Edits to a minibinder against archaeal PilT

The target was the twitching motility protein PilT from Archaea.

Target sequence: MSSKEPTKAPLPRGVIIDANVLFIPFQFGVNLTESLRELLGEGVEIIVPSSVIDELERLPGEDWRKRAALKLARRFRIVRTEGKGDRAILELAKRLKLPVVTQDKELKKRLKAEGIKVITLRERSYFVFI

Starting binder sequence: QEEEEEEEEELIEIVREVIEIGKDMRRNYKIENGLSPDAELSPSVRAYFLREVLNVKKMLINNQ

Structure prediction before any mutation:
Amino acid sequence: MSSKEPTKAPLPRGVIIDANVLFIPFQFGVNLTESLRELLGEGVEIIVPSSVIDELERLPGEDWRKRAALKLARRFRIVRTEGKGDRAILELAKRLKLPVVTQDKELKKRLKAEGIKVITLRERSYFVFI
Amino acid sequence: QEEEEEEEEELIEIVREVIEIGKDMRRNYKIENGLSPDAELSPSVRAYFLREVLNVKKMLINNQ
Repeated sequence: MSSKEPTKAPLPRGVIIDANVLFIPFQFGVNLTESLRELLGEGVEIIVPSSVIDELERLPGEDWRKRAALKLARRFRIVRTEGKGDRAILELAKRLKLPVVTQDKELKKRLKAEGIKVITLRERSYFVFI
Repeated sequence: QEEEEEEEEELIEIVREVIEIGKDMRRNYKIENGLSPDAELSPSVRAYFLREVLNVKKMLINNQ
């Protein structure tokens, strides 16, 4: 029997989120900090790339969810990035050596191809590594 | 004393933002449904938006 498990990798000090993750609390009632700390430990810091702020601001319309997502994003640590979209997130994750939370199938593939750990929401309730 | 006043002002600003988001929720709903700004919302719709605004408050205050 395998009663001895391999040593887990150290828990990351931070986690990067993409724009659609900022809508999760308002879509499904999931608290990002509580749920990500449940997976990653209490010391984890949520990081919002500045390109994600720019993306949110460019969304059309004045939907209250956009306003709420922007206000939520500014409660987290914002880290300057150059570029846009998936590329900006990928380059930040490589630079900081941190996992990324995303629901975007294409971004998941790109991150995995670069050896970056990916976290996603399951059952509209909890985060897992994939 | 200056730190306490700064922390209180941050909390007050969050509460103001939550109130404004709640107003936006009802305004967006009225626009989407072709209602006048003065339209009276049904009790079930008001209860729905109360739950939504309380969720927003929770998320803004309890995410650090």

Every structure and every effect on binding described here was predicted by computation, not measured.

Trial 1 put threonine in place of the binder's Asn63, and the design ranked better. Asparagine had hydrogen-bonded to the side chain and backbone of target Thr33 and rested against Thr33, Leu72 and Phe76. Threonine held Thr33 through its own backbone, kept the Phe76 contact, and both packed against and hydrogen-bonded to target Arg75. Its pairing of a hydroxyl with a methyl group probably suited this partly polar, partly hydrophobic patch. The variant became the incumbent, the design on which further edits were made.

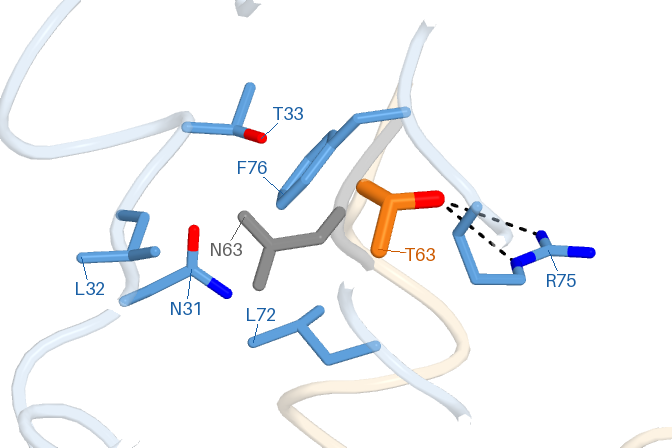
Threonine (orange) in place of binder Asn63 (gray), with target residues including Thr33, Leu72, Arg75 and Phe76 in blue. In every panel, a dashed line is a polar contact in that particular model; the text follows the consensus of the predictions, so the two can differ.

In trial 2, with glutamine in place of binder Met59, computed binding went up sharply. Methionine had lain against target Pro25, Phe26, Gly29, Val30 and Asn31. Glutamine still packed with Pro25, Phe26 and Asn31 and added a hydrogen bond to Asn31, while binder Asn62 came into contact with target Asn31 and Glu34. A similarly long side chain with a polar tip seemed to fit this edge of the hydrophobic surface. The edit was kept.

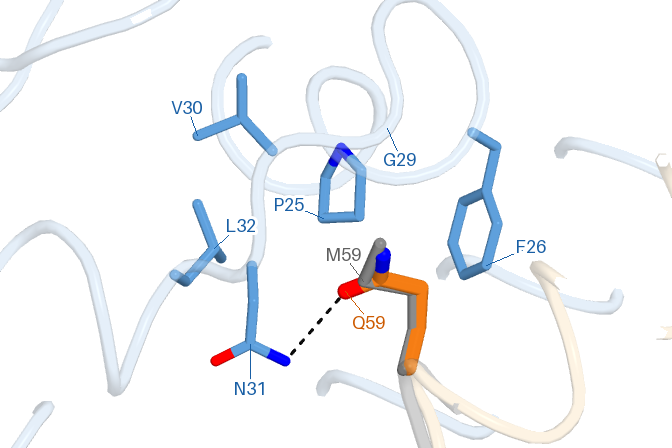
Glutamine in place of binder Met59, beside target Pro25, Phe26, Gly29, Val30 and Asn31.

Trial 3 tried tryptophan in place of Glu20 in the binder's first helix, and the design ranked far worse. Glutamate had only grazed target Arg67, whereas tryptophan packed against it, as binder Glu17 now did too. However, binder Ile21 lost its contact with that arginine, binder Asp24 its salt bridge to it, and binder Asn28 its hydrogen bond to the backbone of target Trp64. The bulky ring may have crowded out better interactions. The incumbent stayed.

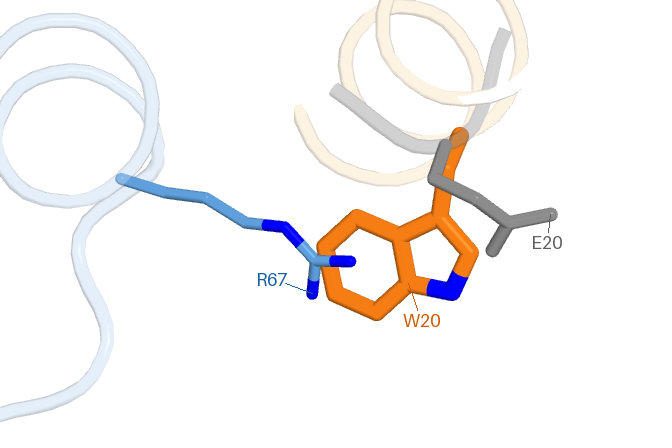
Tryptophan in place of binder Glu20, with target Arg67.

Trial 4, arginine in place of Lys58 in the binder's second helix, left computed binding about level. Lysine had brushed target Asn31, and arginine made only glancing contact with target Gly29 and Asn31. Exchanging positive side chains at the rim apparently mattered little, and the edit was not kept.

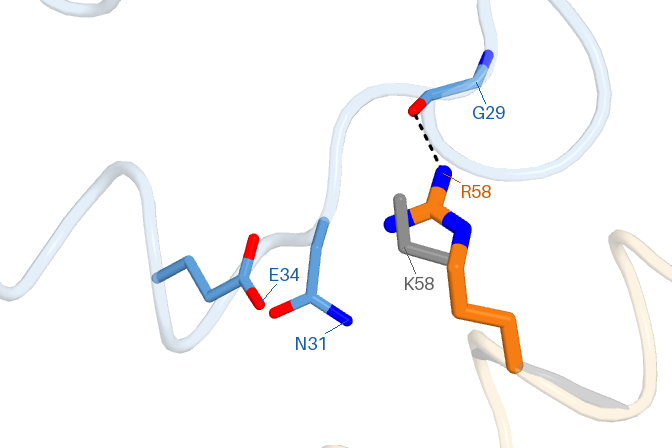
Arginine in place of binder Lys58, near target Gly29, Asn31 and Glu34.

In trial 5, serine in place of binder Glu4 had a neutral predicted effect. Neither residue made lasting contact with the target from this spot near the start of the first helix. The incumbent was unchanged.

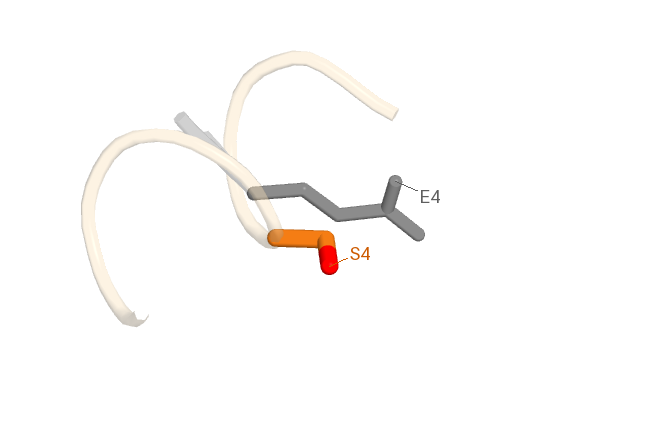
Serine in place of binder Glu4, with no target residue near enough to draw.

Trial 6 put serine in place of Asp24 in the binder's first helix, which was predicted to weaken binding greatly. Aspartate had leaned on target Trp64 and formed a salt bridge with target Arg67. Serine kept only the Trp64 contact, and binder Glu10 stopped packing against target Arg75. Serine was probably too short to offer Arg67 anything in exchange for the lost charge pair. The edit was dropped.

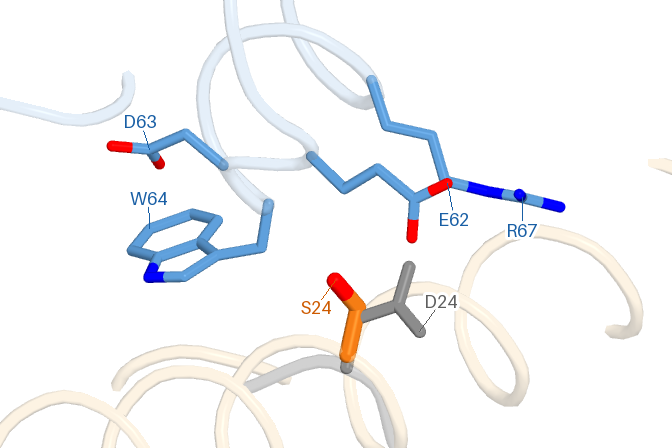
Serine in place of binder Asp24, with target Glu62, Asp63, Trp64 and Arg67.

With glutamine in place of binder Glu17 in trial 7, computed binding went down steeply. This first-helix glutamate had formed a salt bridge with target Arg67 and lain against target Lys71. The variant could not be placed reliably on the target, so its contacts were unknown. Because glutamine has nearly the same shape, the missing negative charge was the likely cause. Glu17 stayed.

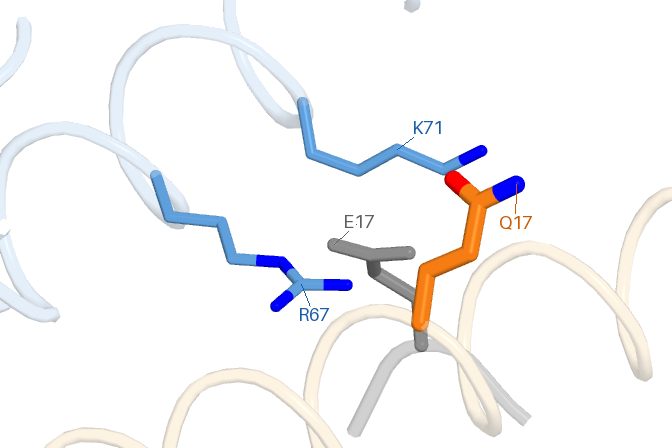
Glutamine in place of binder Glu17, overlaid on the incumbent's pose, with target Arg67 and Lys71.

Trial 8 put arginine in place of binder Glu17, and the predicted effect was strongly negative. Again no dependable arrangement of the complex emerged. A positive side chain would be expected to repel target Arg67 and Lys71, and both edits at this position were consistent with a need for an acid. The incumbent stood.

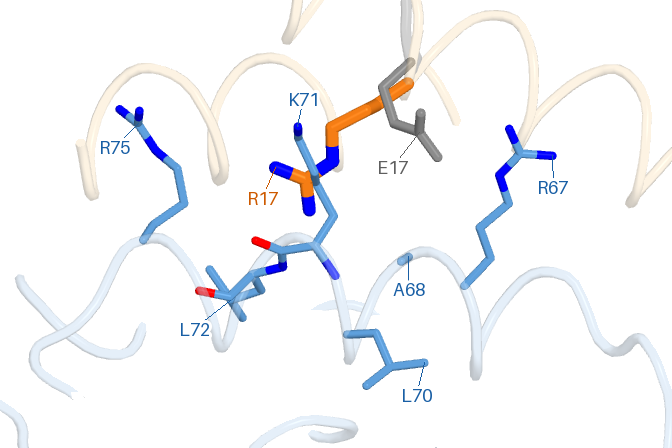
Arginine in place of binder Glu17, overlaid on the incumbent's pose, with target Arg67, Lys71 and Arg75.

Trial 9, valine in place of Glu52 in the binder's second helix, ranked far worse. Glutamate had only skimmed target Phe26 and Trp64, yet the variant's position on the target became uncertain. Those faint contacts did not explain the result, though valine's poor fit to helices may have contributed. The edit was discarded.

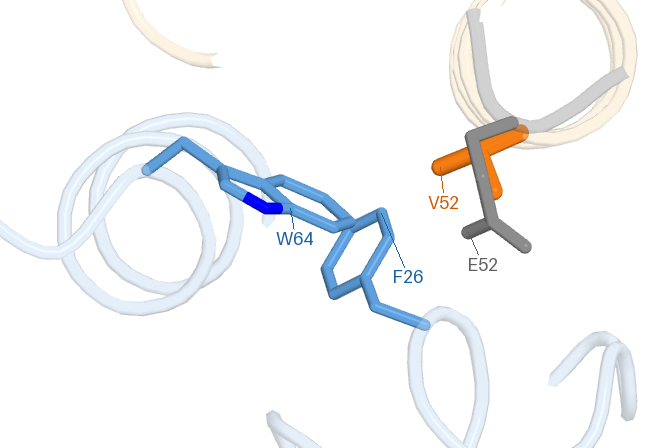
Valine in place of binder Glu52, overlaid on the incumbent's pose, with target Phe26 and Trp64.

In trial 10, the design with glutamine in place of binder Glu10 ranked about the same. Glutamate had packed against target Arg75 and formed a salt bridge with it, while glutamine hardly reached it. This charge pair seemed to add little, perhaps because water competes well at the edge of an interface. The incumbent kept Glu10.

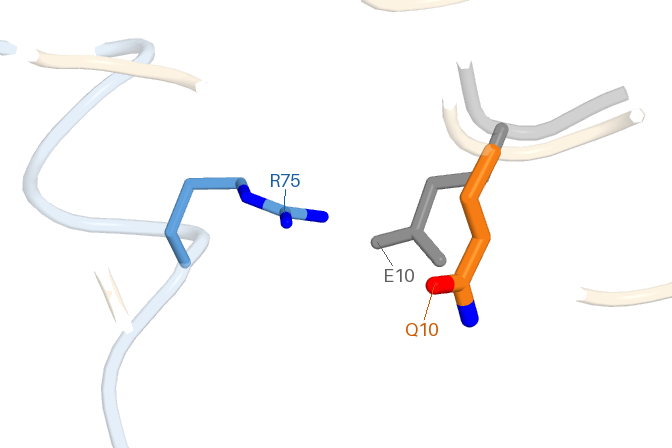
Glutamine in place of binder Glu10, with target Arg75.

Trial 11 put isoleucine in place of Val56 in the binder's second helix, and the variant was expected to be a much weaker binder. Valine had nestled against target Phe26 and Trp64, and isoleucine reached Ala68 as well. Binder Asp24 and Glu52 gained packing with target Arg67 and Trp64, respectively, and binder Gln59 gained a hydrogen bond to the backbone of target Val30. But binder Glu17 lost its salt bridge to target Arg67, and binder Gln59 and Asn62 lost their hydrogen bonds to target Asn31. The extra carbon may have nudged a snug fit out of register. Val56 was retained.

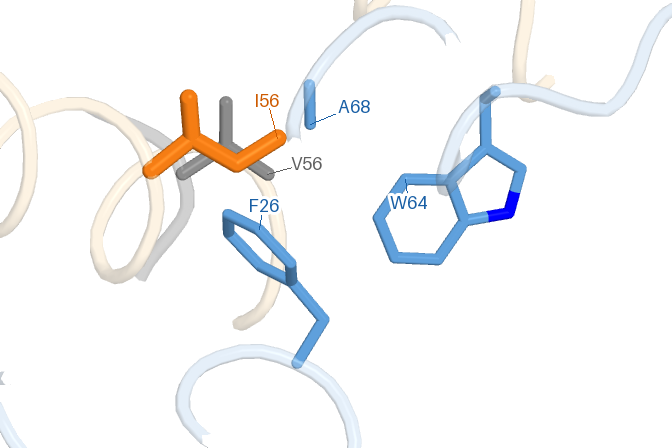
Isoleucine in place of binder Val56, with target Phe26, Trp64 and Ala68.

Alanine in place of Asn62 in the binder's terminal loop, the edit in trial 12, sent computed binding far down. Asparagine had packed against target Asn31 and Glu34, hydrogen-bonding to the former through its backbone and to the latter through its side chain. Alanine scarcely met Asn31. Binder Thr63 also lost its hydrogen bonds to target Thr33 and Arg75, and binder Glu10 its packing with that arginine, suggesting that the asparagine helped hold the loop in position. The edit was dropped.

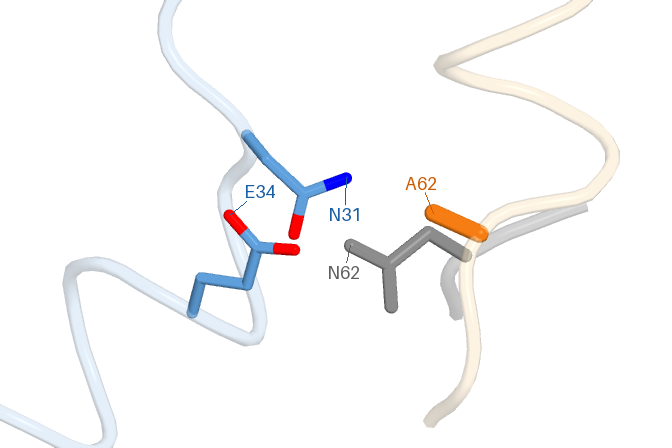
Alanine in place of binder Asn62, with target Asn31 and Glu34.

Trial 13 tested arginine in place of binder Gln59, and the design ranked far worse. Glutamine had fitted against target Pro25, Phe26 and Asn31 and hydrogen-bonded to Asn31, but the variant gave no trustworthy model to compare. Arginine was possibly too long, or its charge too costly to bury there. The incumbent remained.

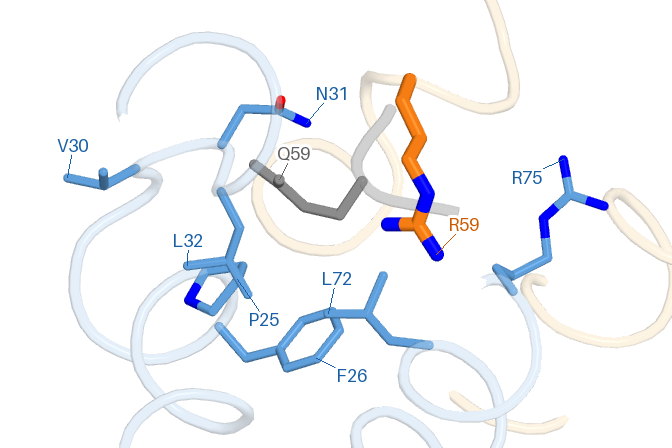
Arginine in place of binder Gln59, overlaid on the incumbent's pose, with target Pro25, Phe26, Asn31, Leu72 and Arg75.

In trial 14, glycine in place of binder Ala39 had a negative predicted effect. Neither residue touched the target consistently, so the contacts offered no explanation. Glycine may have loosened the loop between the binder's helices. Ala39 was kept.

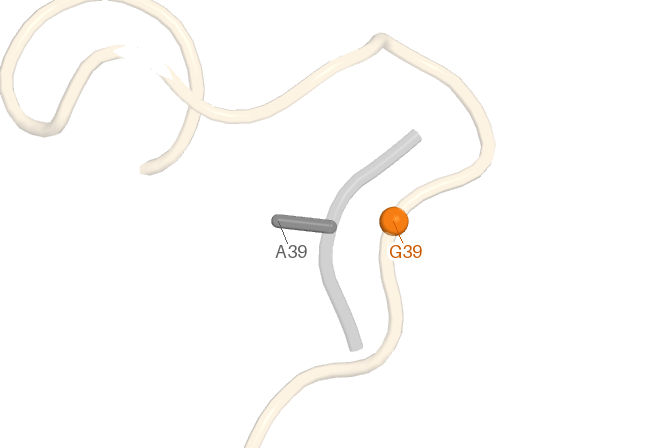
Glycine in place of binder Ala39, with no target residue near enough to draw.

Trial 15 put leucine in place of binder Asp24, which was predicted to strengthen binding. Aspartate's salt bridge to target Arg67 was gone, but leucine packed against target Glu62, Trp64 and Arg67, and binder Glu13 gained a salt bridge to target Lys71. Leucine probably suited the tryptophan ring and the hydrocarbon stems of the charged side chains around it. Taken with the serine result, this suggested that position 24 needed to engage target Arg67, whether by charge or by packing. The variant became the incumbent.

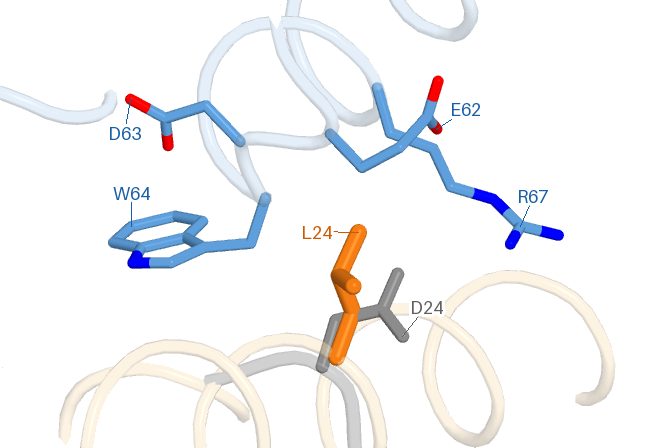
Leucine in place of binder Asp24, with target Glu62, Asp63, Trp64 and Arg67.

With threonine in place of binder Gln59 in trial 16, computed binding went down by a wide margin. Threonine still touched target Pro25 and Phe26 and, along with binder Thr63, picked up target Leu72, but the packing and hydrogen bond with target Asn31 disappeared. The backbone of binder Thr63 also let go of target Thr33, and binder Gln64 lost its hydrogen bond to the backbone of target Arg75. The short, branched side chain apparently could not span the site as glutamine did. The edit was not kept.

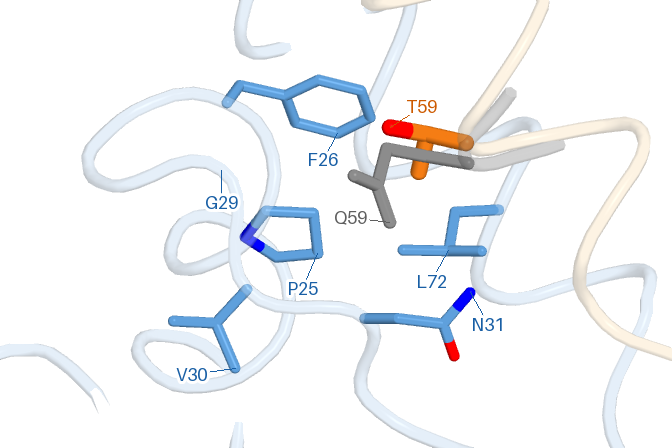
Threonine in place of binder Gln59, with target Pro25, Phe26, Asn31 and Leu72.

Trial 17 put arginine in place of binder Lys58, now alongside Leu24, and the ranking was essentially unchanged. Both residues only brushed target Asn31. Binder Gln59 gained a hydrogen bond to the backbone of target Gly29, while binder Glu13 lost its salt bridge to target Lys71, changes that may have been minor or offsetting. Lys58 stayed.

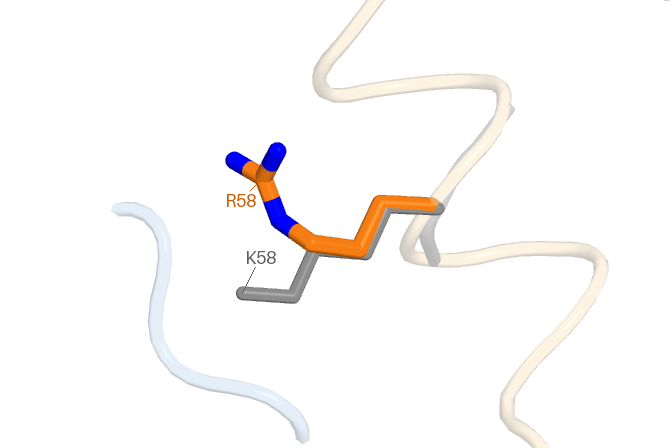
Arginine in place of binder Lys58, with no target residue near enough to draw.

The best design overall carried threonine in place of Asn63, glutamine in place of Met59 and leucine in place of Asp24. It ranked far better than the starting design, and its interface was predicted with confidence.

Final binder sequence: QEEEEEEEEELIEIVREVIEIGKLMRRNYKIENGLSPDAELSPSVRAYFLREVLNVKKQLINTQ

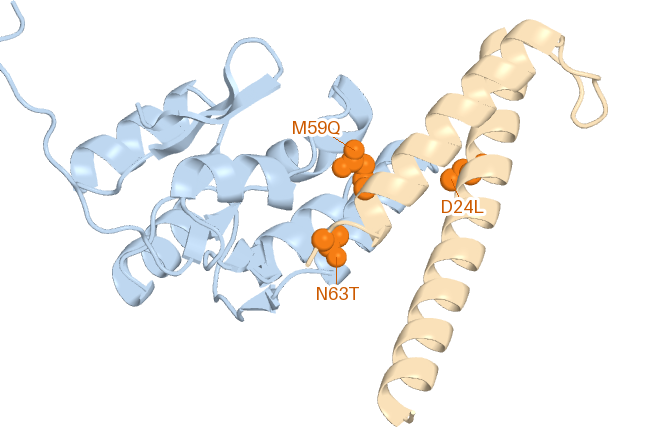
The whole final complex, with the target pale blue, the binder pale orange, and the changed binder side chains Leu24, Gln59 and Thr63 as orange spheres.

The predictions favored a binder that covered target Phe26, Trp64, Ala68 and Leu72 with closely fitting hydrophobic side chains, here binder Ile21, Leu24, Met25, Val56 and Leu60. Of these, only positions 24 and 56 were varied. Leucine ranked above aspartate at 24, with serine far behind, and valine ranked far above isoleucine at 56. Beside that patch, the predictions favored an acid at binder position 17, facing target Arg67 and Lys71, whereas the charge at binder position 10 appeared dispensable.

Toward the binder's C-terminus, they favored neutral polar side chains that could both pack and hydrogen-bond: glutamine at 59 for target Asn31, asparagine at 62 for target Asn31 and Glu34, and threonine at 63 for target Arg75 and Phe76. Binder positions 4 and 58 tolerated the edits tried. The choices to avoid in the binder, by these predictions, were a bulky ring at 20, loss or reversal of the charge at 17, small side chains at 24 and 62, added bulk at 56, and arginine or threonine at 59. Valine at 52 and glycine at 39 were also disfavored, although those positions had little or no contact with the target.